# Nanobody replacements against a DUF1659 domain

A surface that mixes greasy and charged side chains poses an awkward problem: a binder must cover the nonpolar patches without stranding polar groups away from water. The site on this DUF1659 domain-containing protein from Bacillales was such a surface, made mostly of strands, with phenylalanine, proline, valine and isoleucine set among glutamine and glutamates.

Target sequence: MNPFVFQSATMTVFYQAGVDEHGEPVVKGTTYRNLVNTVTGAQIQTVAQALVGLTDFAYIESVKTQKDLIGV

Starting nanobody: EVQLVESGGGLVQPGGSLRLSCAASGRSISRYLMGWFRQAPGQEREFVALISRAGGYTDYSDSAKGRFTISRDNAKNTVYLQMNSLKPEDTGVYFCAALDPGAKRYDYWGQGTQVTVSS

In silico complex, binder last:
């Protein structure tokens, strides 16, 4: 039996941090660690939008990265 | 490596519309934010529009806002620019470009498609 066993998850929140000298949007990302196994995409989006909402930046999207151990 | 090929340009009268397409190959565009840029003769290339990977965020230059719409279809590996209410100042070569998140510049560019707006 070789199940996936949750090890860790992060989320990276991408946002527009202004424009450059040519008017092009500047895209940046911030990574948050230690997400629980049960986190949903809706929870991530809500929290990520709230975090960016405390700034003058515009929210773009979020990515969750998950690592699993292959069990025995 | 992603390869990008633009199409849909042409000659159109002021007030007209065109829909540009950007067909990608070699790699899925699902990993990239996608943008449109344009360049008139003797001018620097300028930003027109950007769309996020999931499509939920778009941004436009002041000149494009309200008239142009960027969209993407990741399943068809294609990006679009719907251009309405075209003006002579929209004339130029339009380029599709792919941005890897976290990169400071667009690494992949198409060859461009000519758009000419004249009466």
């Amino acid at each position: 039996m070789n199940p996936f066993v949750f090890q860790s998850a992060t989320m990276t929140v991408f946002y527009q941090a202004g424009v450059d000298e040519h008017g092009e949007p500047v895209v940046k990302g911030t990574t948050y660690r230690n997400l629980v196994n049960t986190v949903t995409g809706a929870q991530i989006q809500t929290v990520a939008q709230a975090l960016v909402g405390l700034t003058d930046f515009a929210y773009i999207e979020s990515v969750k990265t998950q690592k699993d151990l292959i069990g025995v | 490596e992603v390869q990008l090929v633009e199409s849909g340009g042409g000659l159109v009268q002021p007030g007209g519309s065109l829909r540009l397409s950007c067909a990608a190959s070699g790699r899925s565009i699902s990993r990239y934010l996608m943008g449109w840029f344009r360049q008139a003769p003797g001018q620097e290339r300028e930003f027109v529009a950007l769309i996020s990977r999931a499509g939920g965020y778009t941004d436009y230059s002041d000149s494009a806002k309200g008239r142009f719409t960027i969209s993407r279809d990741n399943a068809k590996n294609t990006v679009y620019l719907q251009m309405n209410s075209l003006k002579p100042e929209d004339t130029g070569v339009y380029f599709c470009a792919a941005l890897d998140p976290g990169a400071k510049r667009y690494d992949y560019w198409g060859q461009g498609t000519q758009v000419t707006v004249s009466s």

All structures and binding outcomes here were computed, with no affinity measurement behind them. Numbering runs sequentially along each chain rather than by an antibody scheme, and every replacement was in the binder.

In the starting model, the binder's CDR2 met target Gln16, Pro25, Ile60 and Glu61, while CDR3 reached target Phe14, Glu24 and Val27. Framework Phe37 and Phe47 lay against target Glu24, with Phe47 also covering Pro25. This nanobody was the first lead.

## Design 1: Leu50 to Val

The predicted grip of the Leu50 to Val variant on the target loosened. In CDR2, leucine had rested against target Pro25; with valine, no reliable complex emerged. The shorter side chain may have fallen short of the proline ring. Leu50 was kept.

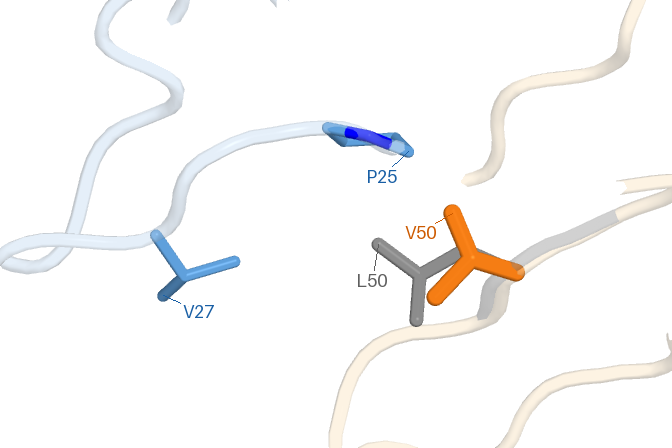
Leu50 to Val laid onto the earlier pose near target Pro25 and Val27, with the old side chain gray, the new one orange and target residues blue. Here and below, any dashes link polar atoms that lie close in one sampled model; the text counts only contacts that most of the models share.

## Design 2: Leu33 to Phe and Asp59 to Glu

The computed verdict on Leu33 to Phe with Asp59 to Glu was essentially unchanged binding. In CDR1, phenylalanine pressed against target Val27, Ile60 and Glu61, which leucine had only grazed. In CDR2, Glu59 stayed on target Pro25 but lacked aspartate's hydrogen bond to target Gln16. Binder Ala54 also lost its backbone hydrogen bond to target Glu61, and binder Tyr106 its packing on target Glu24. Gains and losses may have cancelled. Neither replacement was retained.

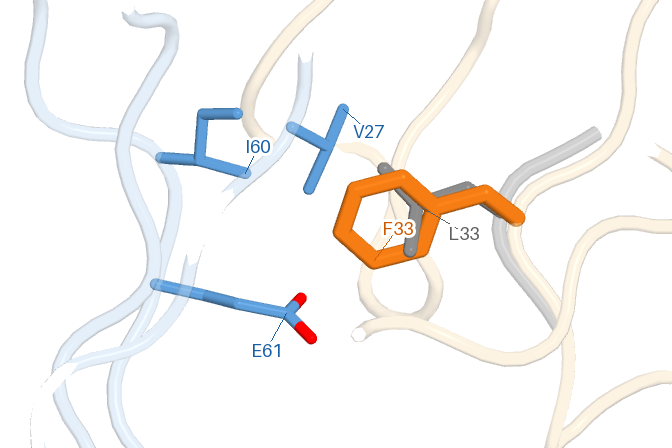
Leu33 to Phe beside target Val27, Ile60 and Glu61.

## Design 3: Ser52 to Arg

Carrying Ser52 to Arg, the binder was predicted to bind far worse than the current lead. The small CDR2 serine had sat at the fringe of target Ile60 and Glu61, and the variant could not be placed with confidence. Despite the nearby negative charge, there was probably too little room for arginine. Serine stayed.

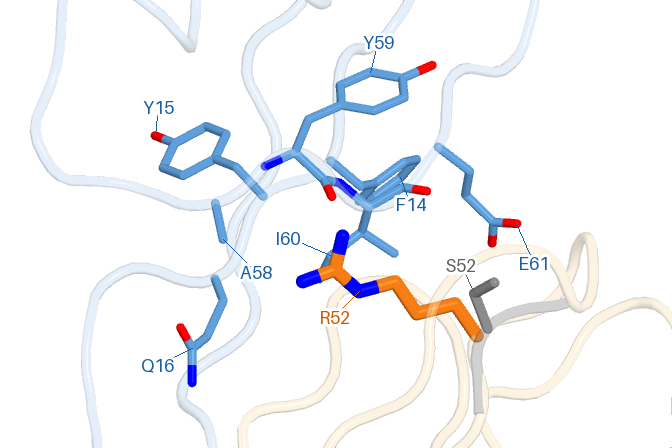
Ser52 to Arg laid onto the earlier pose, with target residues including Gln16, Ile60 and Glu61.

## Design 4: Arg53 to Pro

The prediction logged for Arg53 to Pro was a binder likely much looser than the current lead. This CDR2 arginine had engaged target Glu61 through packing, a salt bridge and a backbone hydrogen bond. Proline gave no dependable model of the complex. It lacks a backbone NH and restricts the loop's shape, either of which could have disrupted the approach to the glutamate. It was discarded.

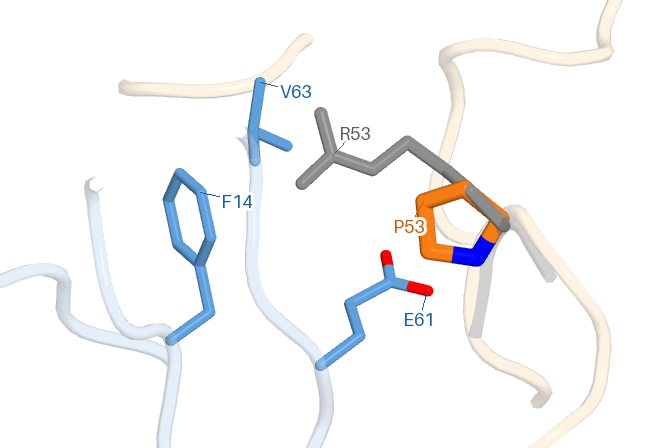
Arg53 to Pro laid onto the earlier pose near target Phe14, Glu61 and Val63.

## Design 5: Tyr57 to Trp

With Tyr57 to Trp, the modelled grip on the target tightened. Tryptophan kept this CDR2 position's contacts with target Gln16 and Ile60 and extended to Pro25, while binder Arg53 settled against target Phe14. The broader ring apparently covered enough surface to outweigh two losses: binder Asp59's hydrogen bond to target Gln16 and binder Tyr106's packing on target Glu24. This design became the current lead.

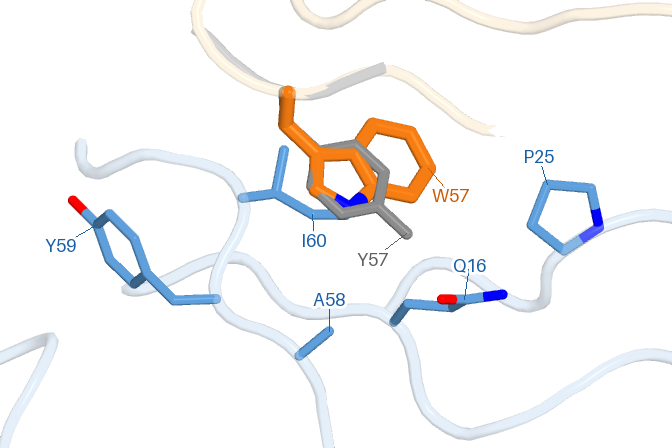
Tyr57 to Trp with target residues including Gln16, Pro25 and Ile60.

## Design 6: Leu33 to Ala

The verdict on Leu33 to Ala was sharply reduced predicted binding. Leucine had only brushed target Val27 and Glu61. With alanine, the nanobody docked differently, and the residue made just a glancing contact with target Ile60. Bulk here may have supported the binding arrangement even without close packing. The lead kept leucine.

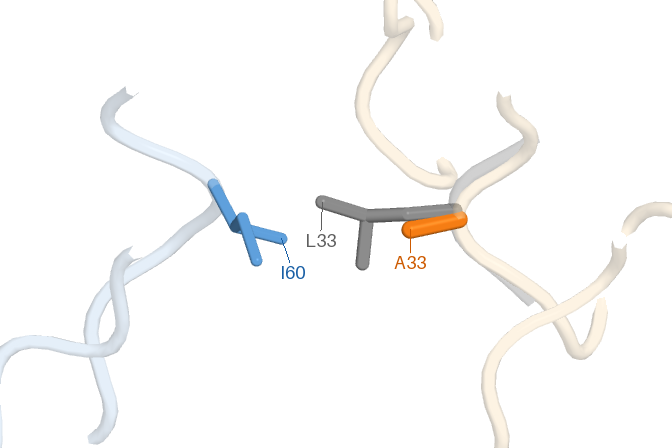
Leu33 to Ala near target Ile60, with the old binder laid onto the new pose.

## Design 7: Pro101 to Ala

Carrying Pro101 to Ala, the binder was expected to bind much like the current lead. Alanine lay against target Phe14 as the CDR3 proline had, and binder Arg53 added a contact with target Val63. A small nonpolar group seemed sufficient here. The replacement was not carried forward.

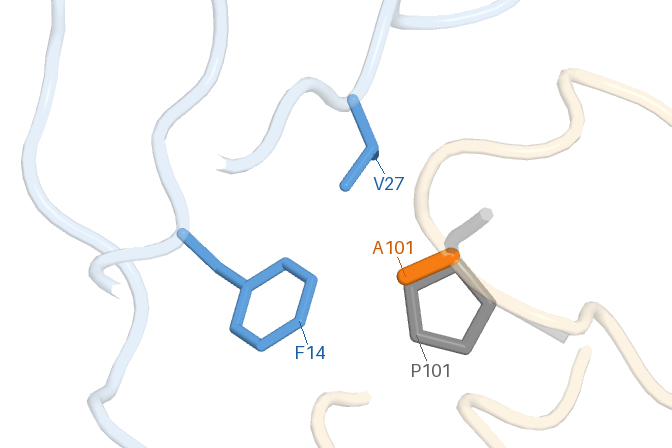
Pro101 to Ala beside target Phe14 and Val27.

## Design 8: Tyr106 to Arg

For Tyr106 to Arg, the computed outcome was a binder likely far looser than the current lead. The CDR3 tyrosine had only skimmed target Glu24, yet arginine left the docking unresolved. So light a contact did not explain the loss; the ring may have helped shape the binder's own loop. Tyrosine remained.

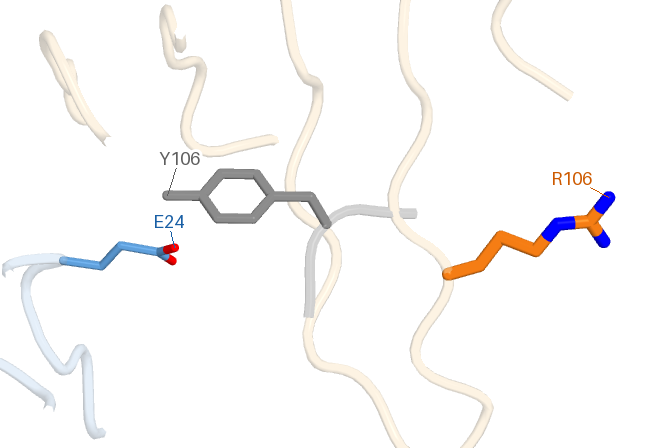
Tyr106 to Arg laid onto the earlier pose near target Glu24.

## Design 9: Trp57 to Gln

The predicted grip of the Trp57 to Gln variant loosened greatly. The indole had spanned target Gln16, Pro25 and Ile60, whereas glutamine yielded no trustworthy placement. A flexible polar chain presumably could not supply the flat surface that tyrosine and tryptophan offered. Trp57 stayed.

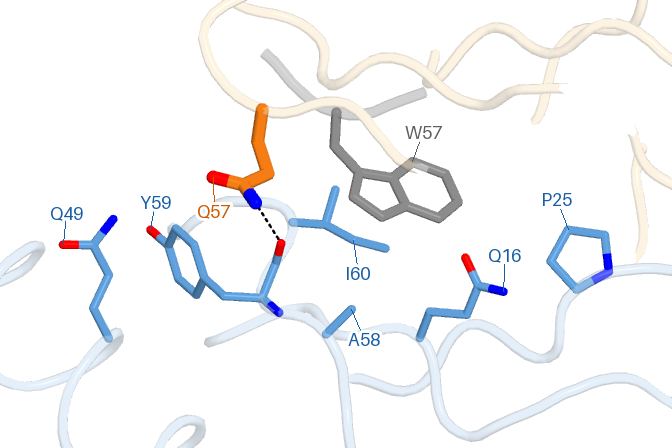
Trp57 to Gln with target residues including Gln16, Pro25 and Ile60.

## Design 10: Arg53 to Glu

The modelled verdict on Arg53 to Glu was greatly reduced binding. Arginine had lain against target Phe14 and paired with target Glu61; after the charge reversal, no convincing complex formed. Repulsion between neighboring carboxylates was a plausible cause. The lead was unchanged.

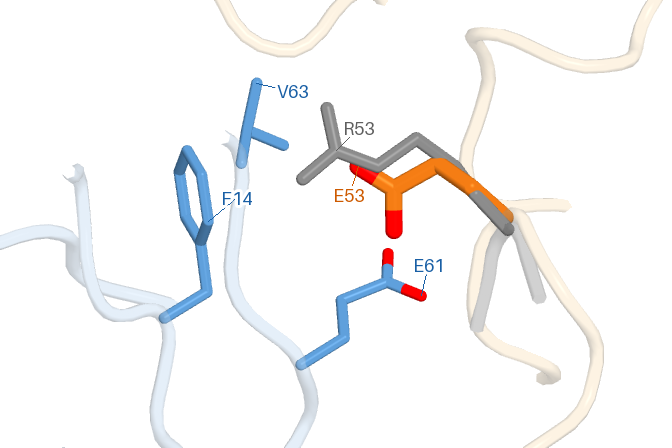
Arg53 to Glu laid onto the earlier pose near target Phe14, Glu61 and Val63.

## Design 11: Trp57 to Val and Pro101 to Tyr

Carrying Trp57 to Val and Pro101 to Tyr, the binder was predicted to bind much worse than the current lead. Its position became too uncertain to assign contacts. Valine may have uncovered target Gln16, Pro25 and Ile60, and tyrosine may have crowded target Phe14, but the two effects could not be separated. Both replacements were dropped.

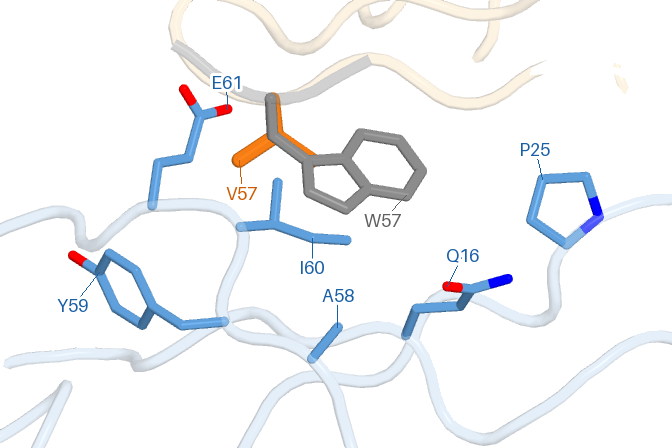
Trp57 to Val laid onto the earlier pose, with target residues including Gln16, Pro25 and Ile60.

## Design 12: Arg53 to Phe

The prediction logged for Arg53 to Phe was a binder likely on par with the current lead. The salt bridge disappeared, but phenylalanine preserved the backbone hydrogen bond to target Glu61 and the packing on Phe14 and Glu61, and also reached Val63. Binder Ser52 and the backbones of binder Gly55 and Gly56 gained hydrogen bonds to target Glu61. Positive charge thus appeared dispensable when packing and other polar partners compensated. The lead retained arginine.

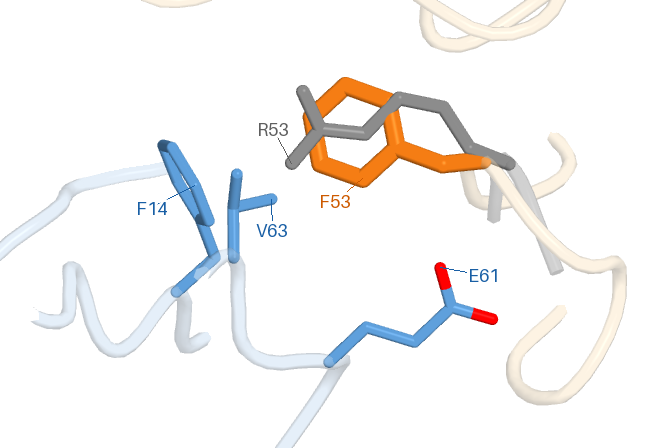
Arg53 to Phe beside target Phe14, Glu61 and Val63.

## Design 13: Leu99 to Arg

With Leu99 to Arg, the computed grip on the target loosened. The CDR3 leucine had lightly touched target Val27; arginine grazed both Val27 and Pro25, and binder Arg53 lost its packing on target Phe14. A charge beside these nonpolar residues probably gave up water for little return. Leu99 was kept.

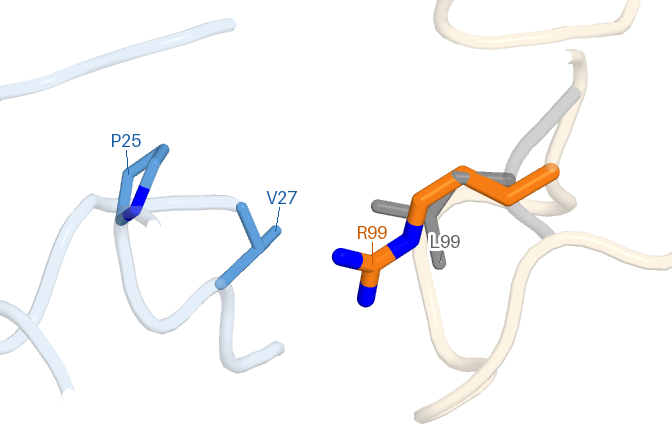
Leu99 to Arg beside target Pro25 and Val27.

## Design 14: Leu50 to Ile

The verdict on Leu50 to Ile was reduced predicted binding. Close contact with target Pro25 dwindled to a light touch, although binder Asp59 recovered its hydrogen bond to target Gln16. Isoleucine, like valine, branches next to the backbone, so leucine's shape seemed to matter beyond its hydrophobicity. Leucine stayed.

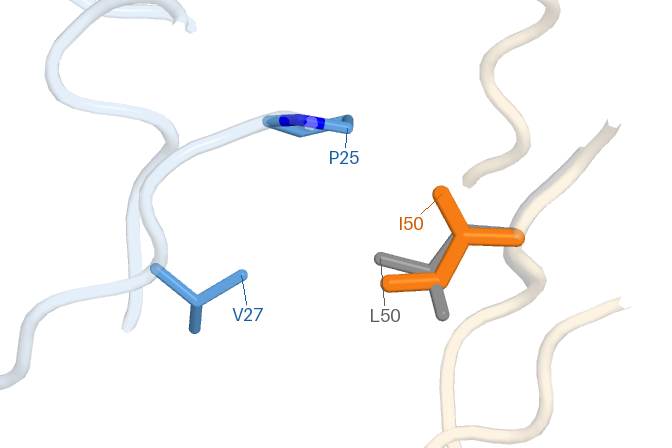
Leu50 to Ile beside target Pro25 and Val27.

## Design 15: Asp59 to His and Gly102 to Pro

Carrying Asp59 to His and Gly102 to Pro, the binder was predicted to bind better than the current lead. Histidine lay against target Pro25, as aspartate had. In CDR3, Pro102 brushed target Phe14, where glycine had made no lasting contact. Binder Pro101 gained packing on target Val27, and binder Arg53 on target Val63. Proline may have stiffened the loop, and histidine removed a negative charge facing an acidic target segment, but neither could be credited alone. The pair entered the current lead.

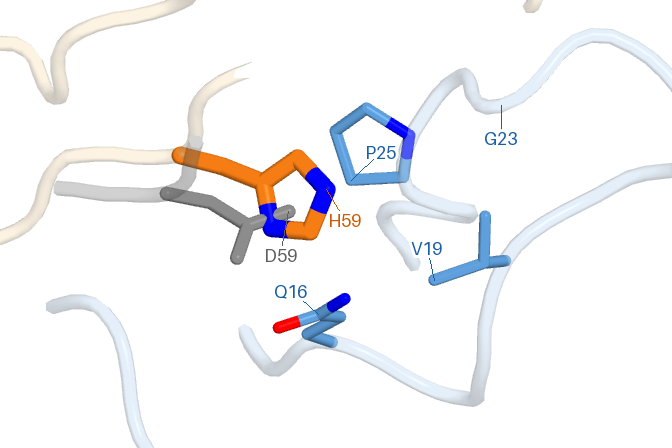
Asp59 to His with target Gln16, Val19, Gly23 and Pro25.

## Design 16: Ser52 to Asn and Arg53 to Asn

For Ser52 to Asn with Arg53 to Asn, the modelled outcome was a binder likely far looser than the current lead. Asn52 packed against target Ile60 and hydrogen-bonded to its backbone. Asn53 kept the backbone hydrogen bond and packing at target Glu61 but lost the salt bridge and the contacts with target Phe14 and Val63.

Elsewhere, binder Leu33 shifted from target Val27 to Ile60 and Glu61, binder Leu50 left target Pro25, and binder Ala54 lost its bond to target Glu61. New hydrogen bonds, including one from binder Tyr106 to target Glu24, apparently did not repay these losses. The blame could not be divided, and neither replacement was kept.

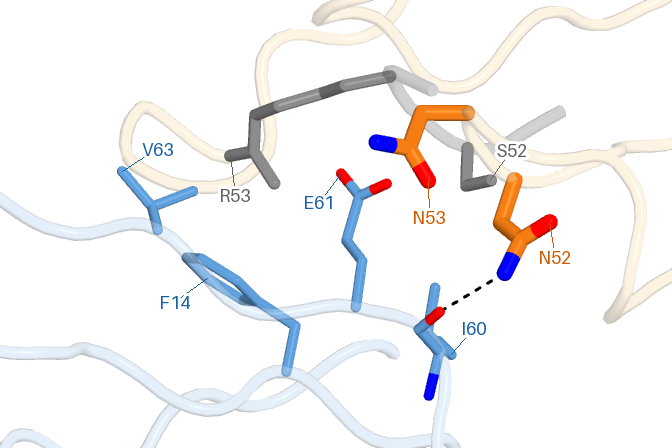
Ser52 to Asn and Arg53 to Asn beside target Phe14, Ile60, Glu61 and Val63.

## Design 17: Ala103 to Asp

The predicted grip of the Ala103 to Asp variant neither tightened nor loosened appreciably. Neither side chain at this CDR3 position made persistent contact with the target, so the added charge probably remained in solvent. Alanine was retained.

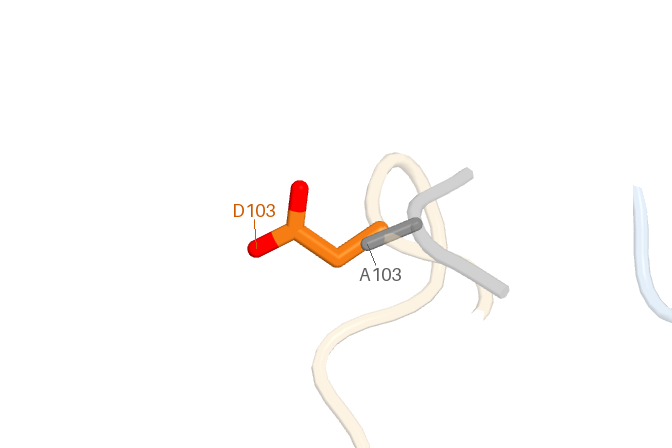
Ala103 to Asp, with no target residue close enough to be drawn.

## Design 18: Leu33 to Phe

The computed verdict on Leu33 to Phe was improved binding. Leucine had rested on target Val27, while the aromatic ring spanned Val27, Ile60 and Glu61. Binder Pro102 closed onto target Phe14, though binder Arg53 lost contact with target Val63. The ring probably filled the space between target strands more completely. Its earlier neutral showing may have reflected the accompanying Asp59 to Glu or the different residues at binder positions 57 and 102. This design became the current lead.

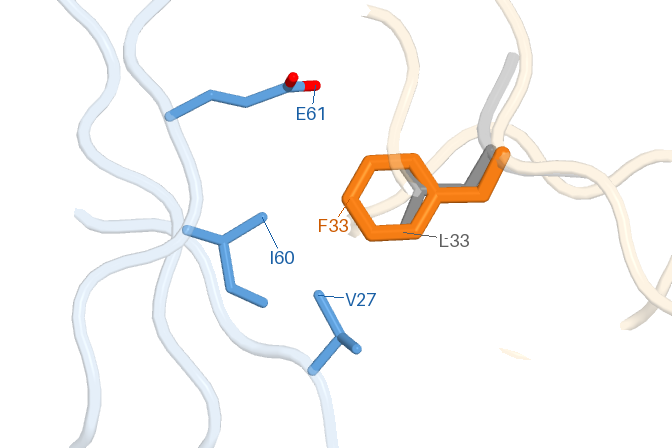
Leu33 to Phe beside target Val27, Ile60 and Glu61.

## What the predictions favored

The best design combined Leu33 to Phe, Tyr57 to Trp, Asp59 to His and Gly102 to Pro. It was predicted to bind far better than the starting nanobody, with a confidently modelled interface in which binder His59 also hydrogen-bonded to target Gln16.

Final nanobody: EVQLVESGGGLVQPGGSLRLSCAASGRSISRYFMGWFRQAPGQEREFVALISRAGGWTHYSDSAKGRFTISRDNAKNTVYLQMNSLKPEDTGVYFCAALDPPAKRYDYWGQGTQVTVSS

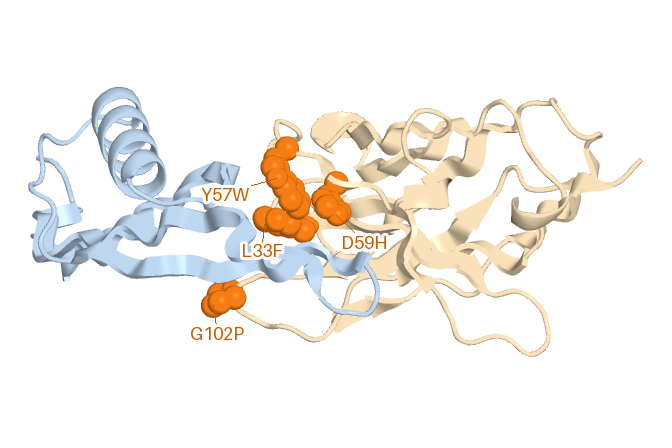
The whole final complex, with the target pale blue, the binder pale orange and side chains that differ from the start as orange spheres.

The predictions favored broad aromatic cover: binder Phe33 across target Val27, Ile60 and Glu61, and binder Trp57 across target Gln16, Pro25 and Ile60. Target Pro25 was best met by leucine at binder position 50, alongside binder His59 and the unvaried Phe47. Target Glu61 called for backbone hydrogen bonds from CDR2 and a large side chain at binder position 53, either arginine or phenylalanine, that also reached target Phe14. Proline or alanine suited binder position 101, while Pro102 was supported only in combination with His59.

In the binder, the predictions argued against shrinking position 33 or 57, placing valine or isoleucine at 50, enlarging Ser52, and putting proline or glutamate at 53. Arginine was also disfavored at 52, 99 and 106. For all its acidic residues, this site appeared to reward well-fitted nonpolar surface more than added positive charge.